Q: The target is LolB, an outer-membrane lipoprotein, and the binder is a nanobody, each numbered straight along its own chain.
Target sequence: MKHAPVILVCLMLMLQGCATQPDRAPTEPGRSAEAISNWILTGKLGVTRGKRRDFVAINRWNQEGNRYDIQLSSTLFGLGAARLSGSHDRVILEQGDERYVANNPEALIEDALGLALPLQALQWWVRGLPAPEQPAIRIRTSDDGQARLFTQHGWQVKLSRFQRHHGFELPGRIDLQRENLHIRLVITSWHLN
Starting nanobody: EVQLQASGGGFVQPGGSLRLSCAASGYTSGIYAMGWFRQAPGKEREFVSAINLRLPNKTYYADSVKGRFTISRDNSKNTVYLQMNSLRAEDTATYYCAPSTLILNPYNEESYDYWGQGTQVTVSS

Here is the predicted structure of the unmutated complex.
């Protein structure tokens, strides 16, 4: 009783800590996450524009340095798997018997899907990191402590559902907002190399 | 906003052919795909075919029309065509074309932004 401030903090945490440890967003992306350059993830990409909402599965996103190999499929009708592979200045899109080659990944994705997906920056955001080319601004943590928010490259970015993977704190959900376009990536698995 | 006008319907005997046109007017720079759907009386609208407007040779077909129908485009005329061969009585329907600004699932009618008036195709002996 006499150490109520200390006992309150410790006992409250110990008593409530038996119940839960909240998912905490890091206030700073871990420097250890910058060391992750090889990884495989699976997930689901949701896109909302105005009243329109669509989904695509990420069956496998393999990243090795600046090279990627992403296998996609529609969640409706089980339609054609698409494969997107490449680097900063060369991309190949394969779907069925068709193969498209370009030197701008974001432009090819936009032509193929109608979606200005910021693939270069997204490679950093999925690791809980801002992209390195421009400073992130308005960096903050949500009121409940469970999300990290910032603005970068004209996108409002929210990283949430942080979980530990091999000692790294990685987001399980990435929300991107720009005008009337909302993109949600839900990561269902990680394999770190 | 873009307007799409379907035309080229008509009456044809079974085994015959028709070519439908879907001409775009207005602001077209935000359109990435065009789709053909059809609706017979008393039935729901169903997917027929779609084409990507930005990438070459990227086309989609319902199983029921694959091998008989061919979708194509002429970007200089902002027009998409549906060549319908080996027509059957069950192809009788009103055919609609619709634009899409987001092509994550080209087979789903909810991926298309709005619908104009259609063109009637009647296959009858």
């Amino acid at each position: 009783m006499k150490h109520a401030p200390v006992i309150l903090v410790c006992l409250m945490l110990m008593l409530q800590g038996c119940a839960t440890q909240p998912d905490r967003a890091p206030t700073e992306p871990g420097r250890s996450a910058e060391a992750i350059s090889n990884w495989i993830l699976t997930g689901k990409l949701g896109v909302t524009r105005g009243k329109r909402r669509d989904f695509v599965a990420i069956n496998r996103w393999n990243q090795e340095g600046n090279r990627y190999d992403i296998q996609l499929s529609s969640t409706l009708f089980g339609l054609g798997a698409a494969r997107l592979s490449g680097s900063h200045d060369r991309v190949i899109l394969e779907q069925g018997d068709e193969r498209y080659v370009a030197n701008n990944p974001e432009a090819l994705i936009e032509d193929a899907l109608g979606l200005a997906l910021p693939l270069q920056a997204l490679q950093w955001w999925v690791r809980g990191l801002p992209a390195p080319e421009q400073p992130a601004i308005r960096i903050r943590t949500s009121d409940d402590g469970q999300a990290r928010l910032f603005t970068q490259h004209g996108w409002q970015v929210k990283l949430s559902r942080f979980q530990r993977h091999h000692g790294f704190e990685l987001p399980g959900r990435i929300d991107l907002q720009r005008e009337n376009l909302h993109i949600r990536l839900v990561i269902t698995s990680w394999h770190l190399n | 906003e873009v307007q799409l006008q379907a035309s080229g319907g008509g009456f044809v005997q079974p085994g015959g052919s028709l070519r439908l046109s879907c001409a775009a007017s207005g602001y077209t720079s935000g359109i990435y795909a065009m789709g053909w759907f059809r609706q017979a009386p008393g039935k729901e609208r169903e997917f027929v075919s779609a084409i990507n407007l930005r990438l070459p040779n990227k086309t989609y077909y319902a199983d029921s029309v694959k091998g008989r129908f061919t979708i194509s485009r002429d970007n200089s005329k902002n027009t998409v065509y549906l060549q319908m061969n080996s027509l059957r009585a069950e192809d009788t329907a009103t055919y609609y074309c619709a634009p899409s600004t987001l092509i994550l699932n080209p087979y789903n009618e909810e991926s298309y932004d709005y619908w104009g008036q259609g063109t009637q195709v009647t296959v009858s002996s």
Where do they meet?

A: LolB takes lipoproteins from their periplasmic carrier and inserts them into the outer membrane. Whether a variant is called stronger or weaker here rests on scoring interfaces in computed structures, not on measurement. In the starting model, CDR1 and CDR2 cover the target's acidic E110 and D111 and its Y100 and L108. CDR3 runs along strands offering greasy V47, charged R49, R52 and D54, and nearby L113.

Q: Take P56L in CDR2 together with I103F in CDR3. What happens?

A: Predicted binding is much weaker, so the starting nanobody stays the working design. P56 rests on the target's Y100 and bonds to it through its own backbone; I103 packs against A112 and L113 and shares a backbone pairing with L113. The model finds no trustworthy placement for the variant, so its contacts can't be read. Extra bulk at 103 may be part of the trouble, but the two changes aren't separated.

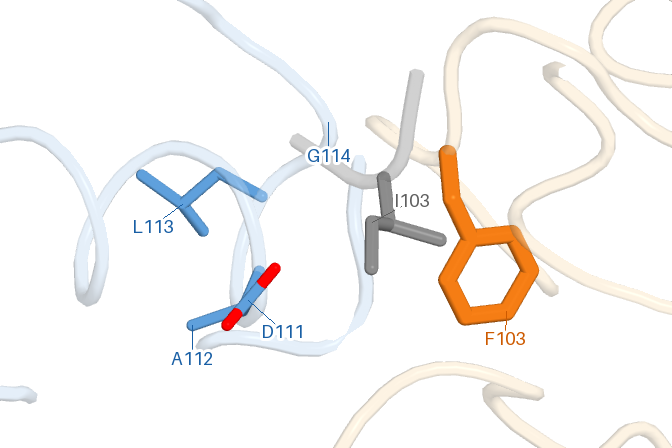
Close-up of I103F, with the old side chain in gray, the new one in orange and the target's D111, A112, L113 and G114 in blue. Throughout, dashed lines are the polar contacts of just the one model drawn; the description keeps to bonds found in a majority of the models.

Q: And P56I with K58N, both in CDR2?

A: This variant is far less likely to bind, by the model, and is dropped. K58 had a hydrogen bond to the target's Q95 and lay against Y100, beside P56. Again no dependable pose emerges. Isoleucine lacks proline's ring, which may matter at 56, though K58N could share the blame.

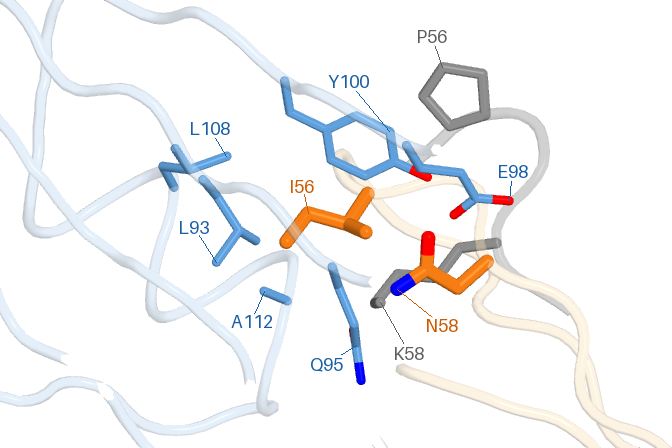
Close-up of P56I and K58N laid onto the earlier design's pose, with target residues L93, Q95, E98, Y100, L108 and A112.

Q: What about a single change in the same loop, L55P?

A: It is predicted to diminish binding severely, and the working design stands. L55 nestles among the target's Y100, L108, D111 and A112. With proline there, the complex can't be modelled with confidence. Since nothing else changes, the loss belongs to this swap; proline probably fills that space poorly and restrains the loop.

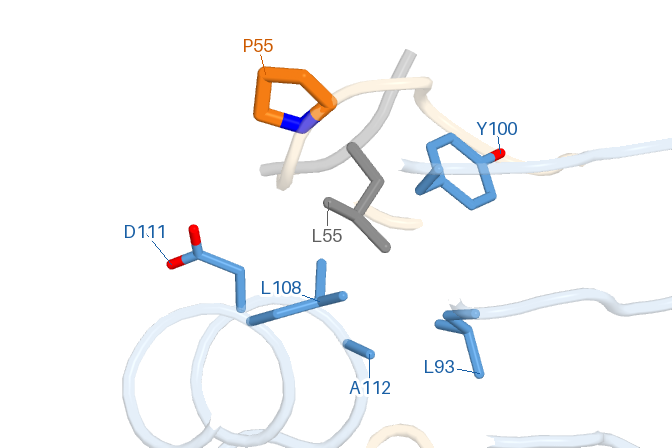
Close-up of L55P laid onto the earlier design's pose, with target residues L93, Y100, L108, D111 and A112.

Q: Now Y32R in CDR1 plus R54Y in CDR2?

A: Predicted binding is much weaker, and neither change is kept. Y32 had a hydrogen bond to the target's E110 and touched D111 and G114, while R54 formed a salt bridge with D111. The new pose is too uncertain to interpret. Losing R54's positive charge beside an acid is a plausible cause, but the pair doesn't prove it.

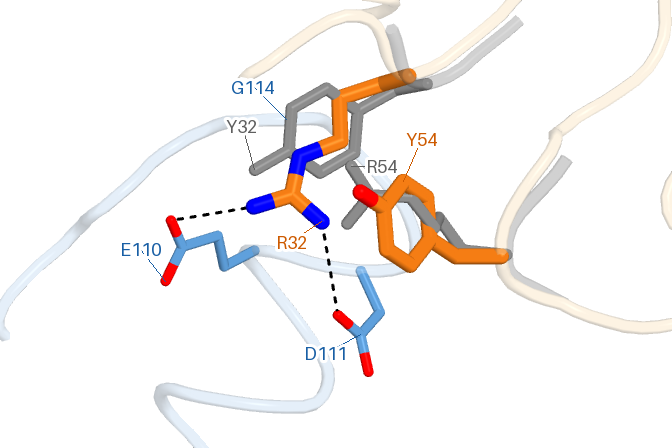
Close-up of Y32R and R54Y, with target residues E110, D111 and G114.

Q: Moving to CDR3, how do T101E and Y107G do together?

A: Predicted binding is stronger, and both changes enter the working design. E101 keeps the backbone hydrogen bond to the target's R49 and now also lies against it, a sensible match of opposite charges. G107 gives up most of Y107's contact with F77, yet the binder's F47 and P106 now reach L79, and L104 reaches V56. Which change deserves the credit is unresolved.

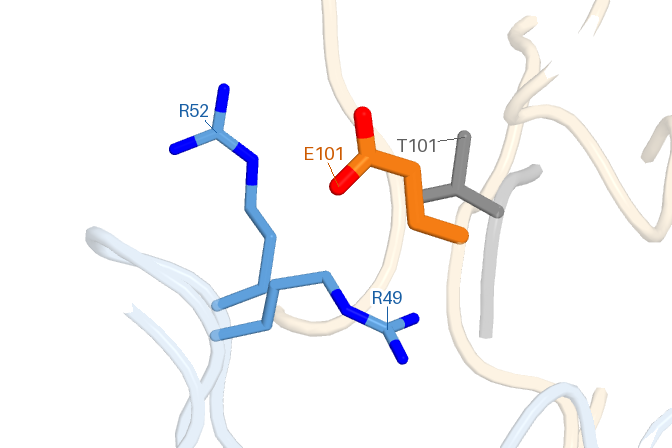
Close-up of T101E, with target residues R49 and R52.

Q: On that background, K58N comes back, this time with S111V in CDR3?

A: The variant is more likely to bind, by the model, and becomes the working design. K58 lay against the target's Q95 and Y100; N58 forms hydrogen bonds to both. V111 touches D54 just as S111 did. The new polar bonds may explain the gain, though the pair leaves that open. K58N is evidently tolerable here, which casts more suspicion on P56I in the earlier failure.

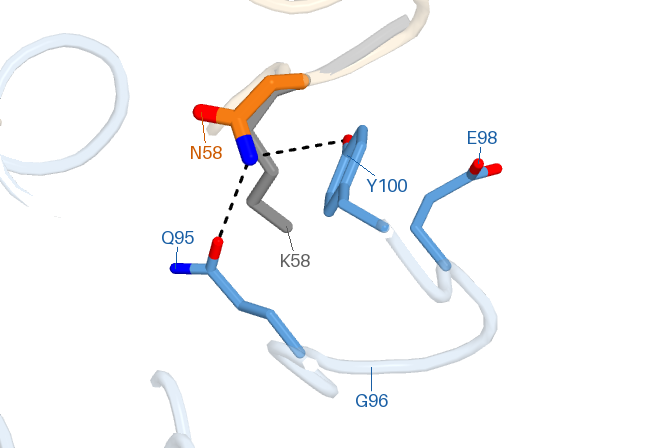
Close-up of K58N, with target residues Q95, G96, E98 and Y100.

Q: Try Y32R again, now with N57S in CDR2?

A: Predicted binding is weaker, so the working design is unchanged. R32 does trade the tyrosine's hydrogen bond for a salt bridge with the target's E110, and S57 still touches E98 as N57 did. But N58 loses its bond to Y100, and E101 its backbone bond to R49. Those losses may outweigh the new charge pairing.

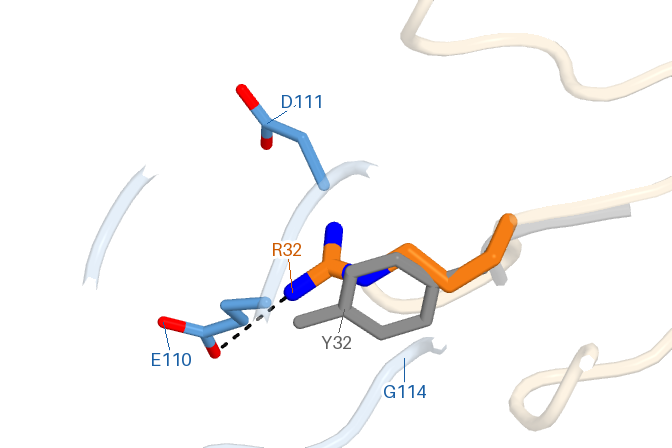
Close-up of Y32R, with target residues E110, D111 and G114.

Q: What does L104R do, alone in CDR3?

A: It is predicted to diminish binding severely, and leucine stays. L104 sits against the target's V47, D54, F55 and V56. R104 still touches V47 and D54 but leaves F55 and V56, and neighboring L102 loses V47. A charged side chain is probably a poor fit among greasy residues, even with acidic D54 close by.

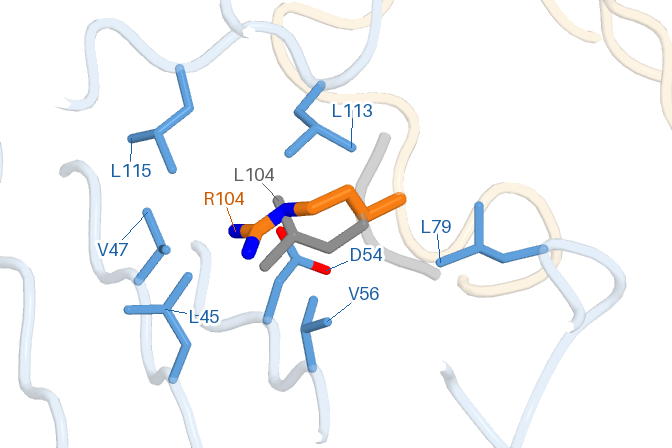
Close-up of L104R, with target residues L45, V47, D54, V56, L79, L113 and L115.

Q: Is L55V, a gentler swap than proline, any easier on CDR2?

A: No: predicted binding is much weaker, and L55 remains. V55 keeps contact with the target's Y100, D111 and A112 but no longer reaches L108. Valine is shorter than leucine, so it likely leaves the spot underfilled. That one lost contact seems small beside so large a drop.

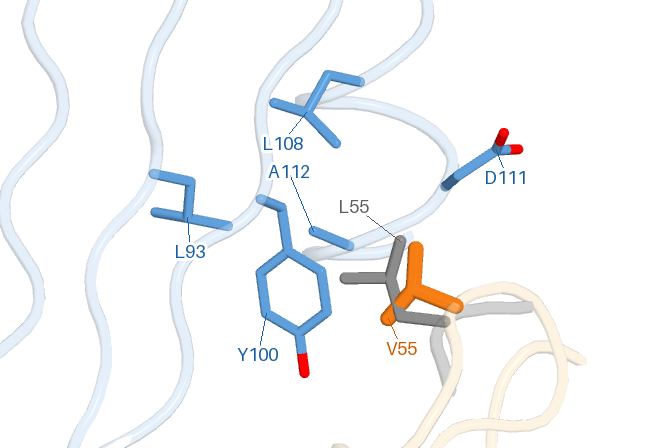
Close-up of L55V, with target residues L93, Y100, L108, D111 and A112.

Q: What if E101 goes back to threonine, as E101T?

A: Predicted binding barely moves, and the working design keeps its glutamate. T101 only grazes the target's R49 and G114, without the backbone bond to R49, and Y60 lets go of Q95. So the charge match at 101 appears to be worth little by itself, at least on this background.

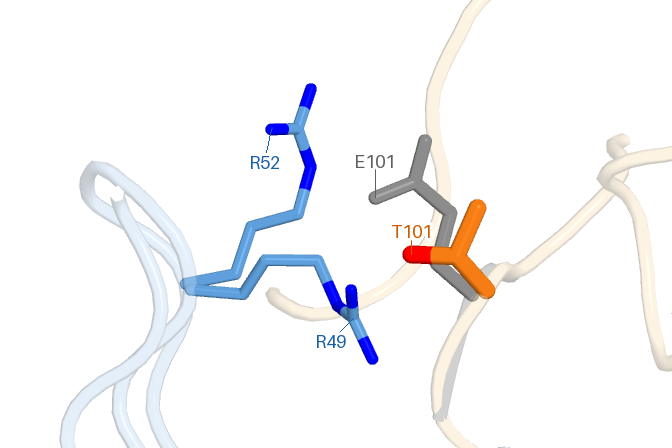
Close-up of E101T, with target residues R49 and R52.

Q: Next, I103N in CDR3, by itself?

A: It is predicted to boost binding, and N103 joins the working design. The backbone pairing with the target's L113 survives, as does contact with that leucine. The asparagine side chain adds a hydrogen bond to the backbone of A112, and Y32 now touches D111. A polar side chain that can bond to exposed backbone is the likely advantage.

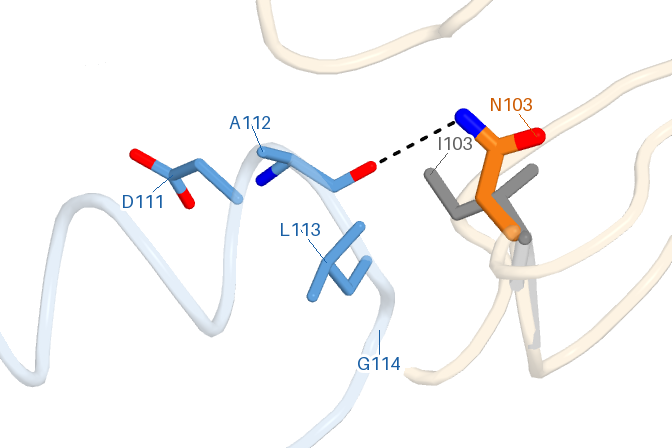
Close-up of I103N, with target residues D111, A112, L113 and G114.

Q: R54Y returns, paired with L102I in CDR3. Better or worse?

A: This variant is far less likely to bind, by the model, and is set aside. R54 was holding its salt bridge with the target's D111, and L102 was resting on V47. No reliable arrangement is predicted for the replacements. Tyrosine can't supply arginine's positive charge, which may matter, but L102I is not cleared.

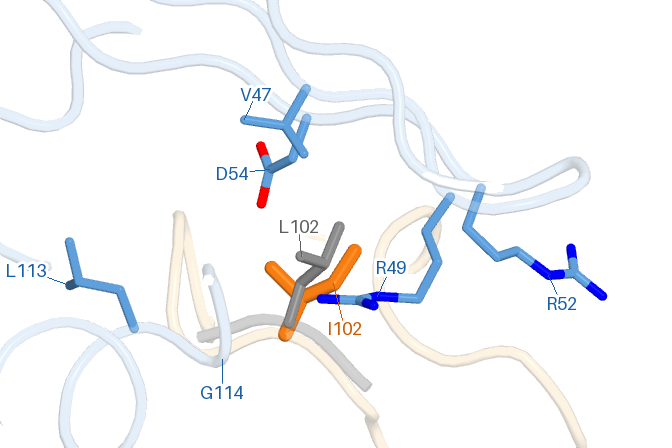
Close-up of L102I laid onto the earlier design's pose, with target residues V47, R49, R52, D54, L113 and G114.

Q: How about Y32M with N103L?

A: Predicted binding is about level, so the working design stays put. M32 drops the hydrogen bond to the target's E110 and settles on L113 and G114. L103 keeps the L113 backbone pairing but loses the bond to A112's backbone, and R54's salt bridge with D111 disappears. These losses would suggest a decline; greasy contact may compensate, but the contacts don't settle it.

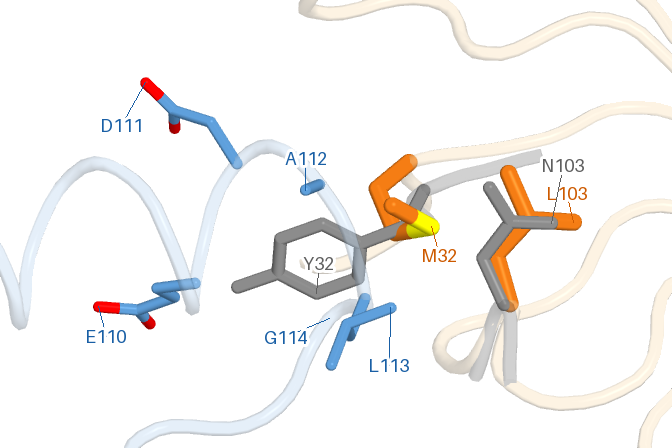
Close-up of Y32M and N103L, with target residues E110, D111, A112, L113 and G114.

Q: And L104A with V111D, both in CDR3?

A: Predicted binding is much weaker, and neither is adopted. The binder's D111 gains a salt bridge with the target's R52, but A104 merely grazes R52 and F77, where L104 had met V47, D54, F55, V56 and L113. The whole pose shifts. Alanine is probably too small to fill leucine's place, though V111D may contribute.

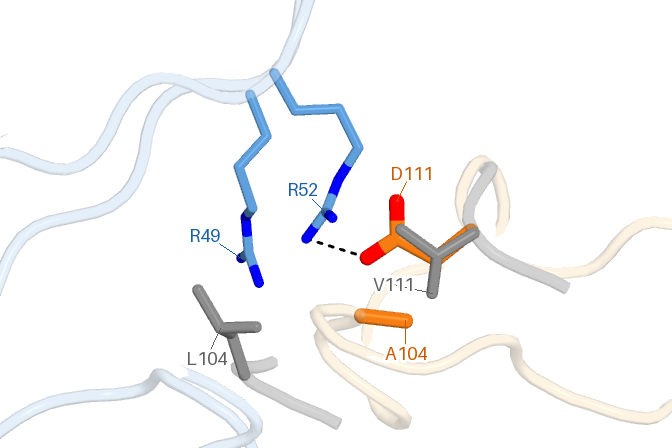
Close-up of L104A and V111D, the old binder laid onto the new pose, with target residues R49 and R52.

Q: Does N103L fare differently with G107Y?

A: This pair is predicted to diminish binding, so N103 and G107 stay. Y107 gains contact with the target's L76 and L79. Against that, position 103 loses its bond to A112's backbone, N52 loses one there too, and N105 loses one to D54. The added greasy contact may not repay the lost polar bonds.

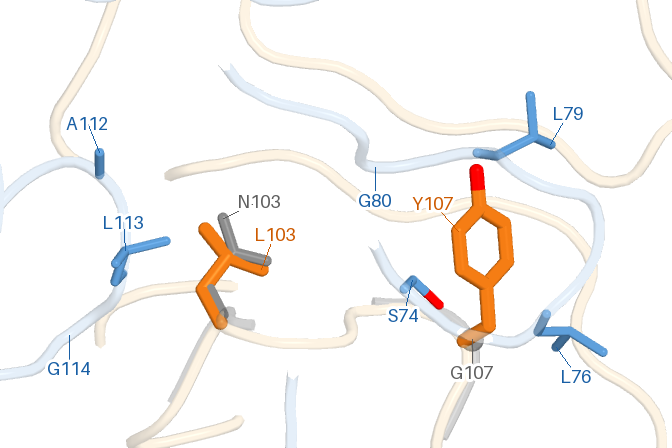
Close-up of N103L and G107Y, with target residues S74, L76, L79, G80, A112, L113 and G114.

Q: Finally for CDR1, Y32Q, along with V111T?

A: Predicted binding is essentially unchanged, and the working design is retained. Q32 gives up the target's E110 but bonds to the backbone of D111 and touches L113 and G114. T111 still rests on D54, while N58 loses its bond to Y100. One polar contact seems to stand in for another.

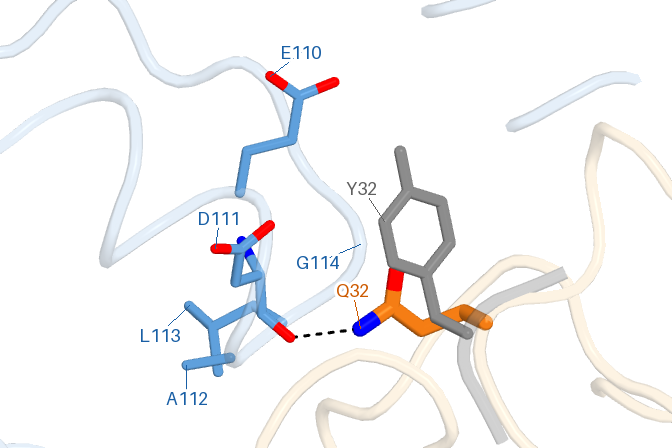
Close-up of Y32Q, with target residues E110, D111, A112, L113 and G114.

Q: Which design comes out best, and what separates it from the start?

A: The working design left by I103N is the overall best. It carries K58N, T101E, I103N, Y107G and S111V, and its predicted binding is much stronger than the starting nanobody's.
Final nanobody: EVQLQASGGGFVQPGGSLRLSCAASGYTSGIYAMGWFRQAPGKEREFVSAINLRLPNNTYYADSVKGRFTISRDNSKNTVYLQMNSLRAEDTATYYCAPSELNLNPGNEEVYDYWGQGTQVTVSS

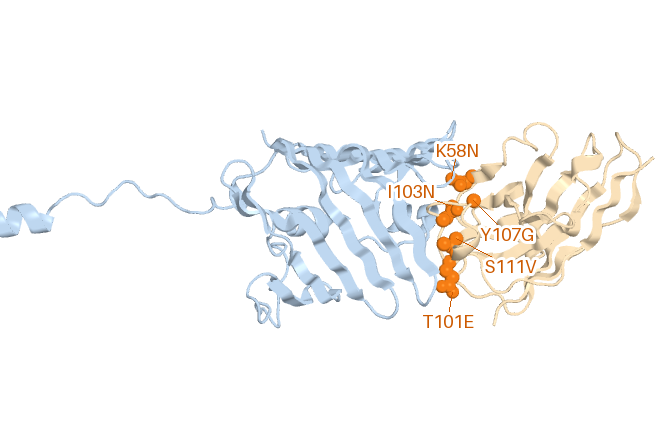
The whole final complex, with the target in pale blue, the binder in pale orange and the side chains that differ from the start as orange spheres.

Q: So what does this target want from a binder?

A: The predictions favor a leucine at 55, against the target's Y100, D111 and A112, and another at 104, against V47, F55, V56 and L113. Valine or proline at 55, and arginine at 104, each fail alone; alanine at 104 fails in a pair. Keeping P56 and R54 is also favored, the latter opposite D111, though their replacements were only tried in company.

At 103, asparagine beats isoleucine outright by bonding to A112's backbone. Leucine there holds level in one pair and slips in another, and phenylalanine appears only in a failed pair. Asparagine at 58, facing Q95 and Y100, and glycine at 107 look favorable, but neither is proven alone.

Position 32 is more forgiving: methionine and glutamine hold level in pairs, while arginine does worse in both of its pairs despite the acidic E110. Position 101 accepts glutamate or threonine. Above all, the predictions advise against trimming or charging the leucines that fill the greasy patches, and against counting on a new salt bridge to make up for contacts lost elsewhere.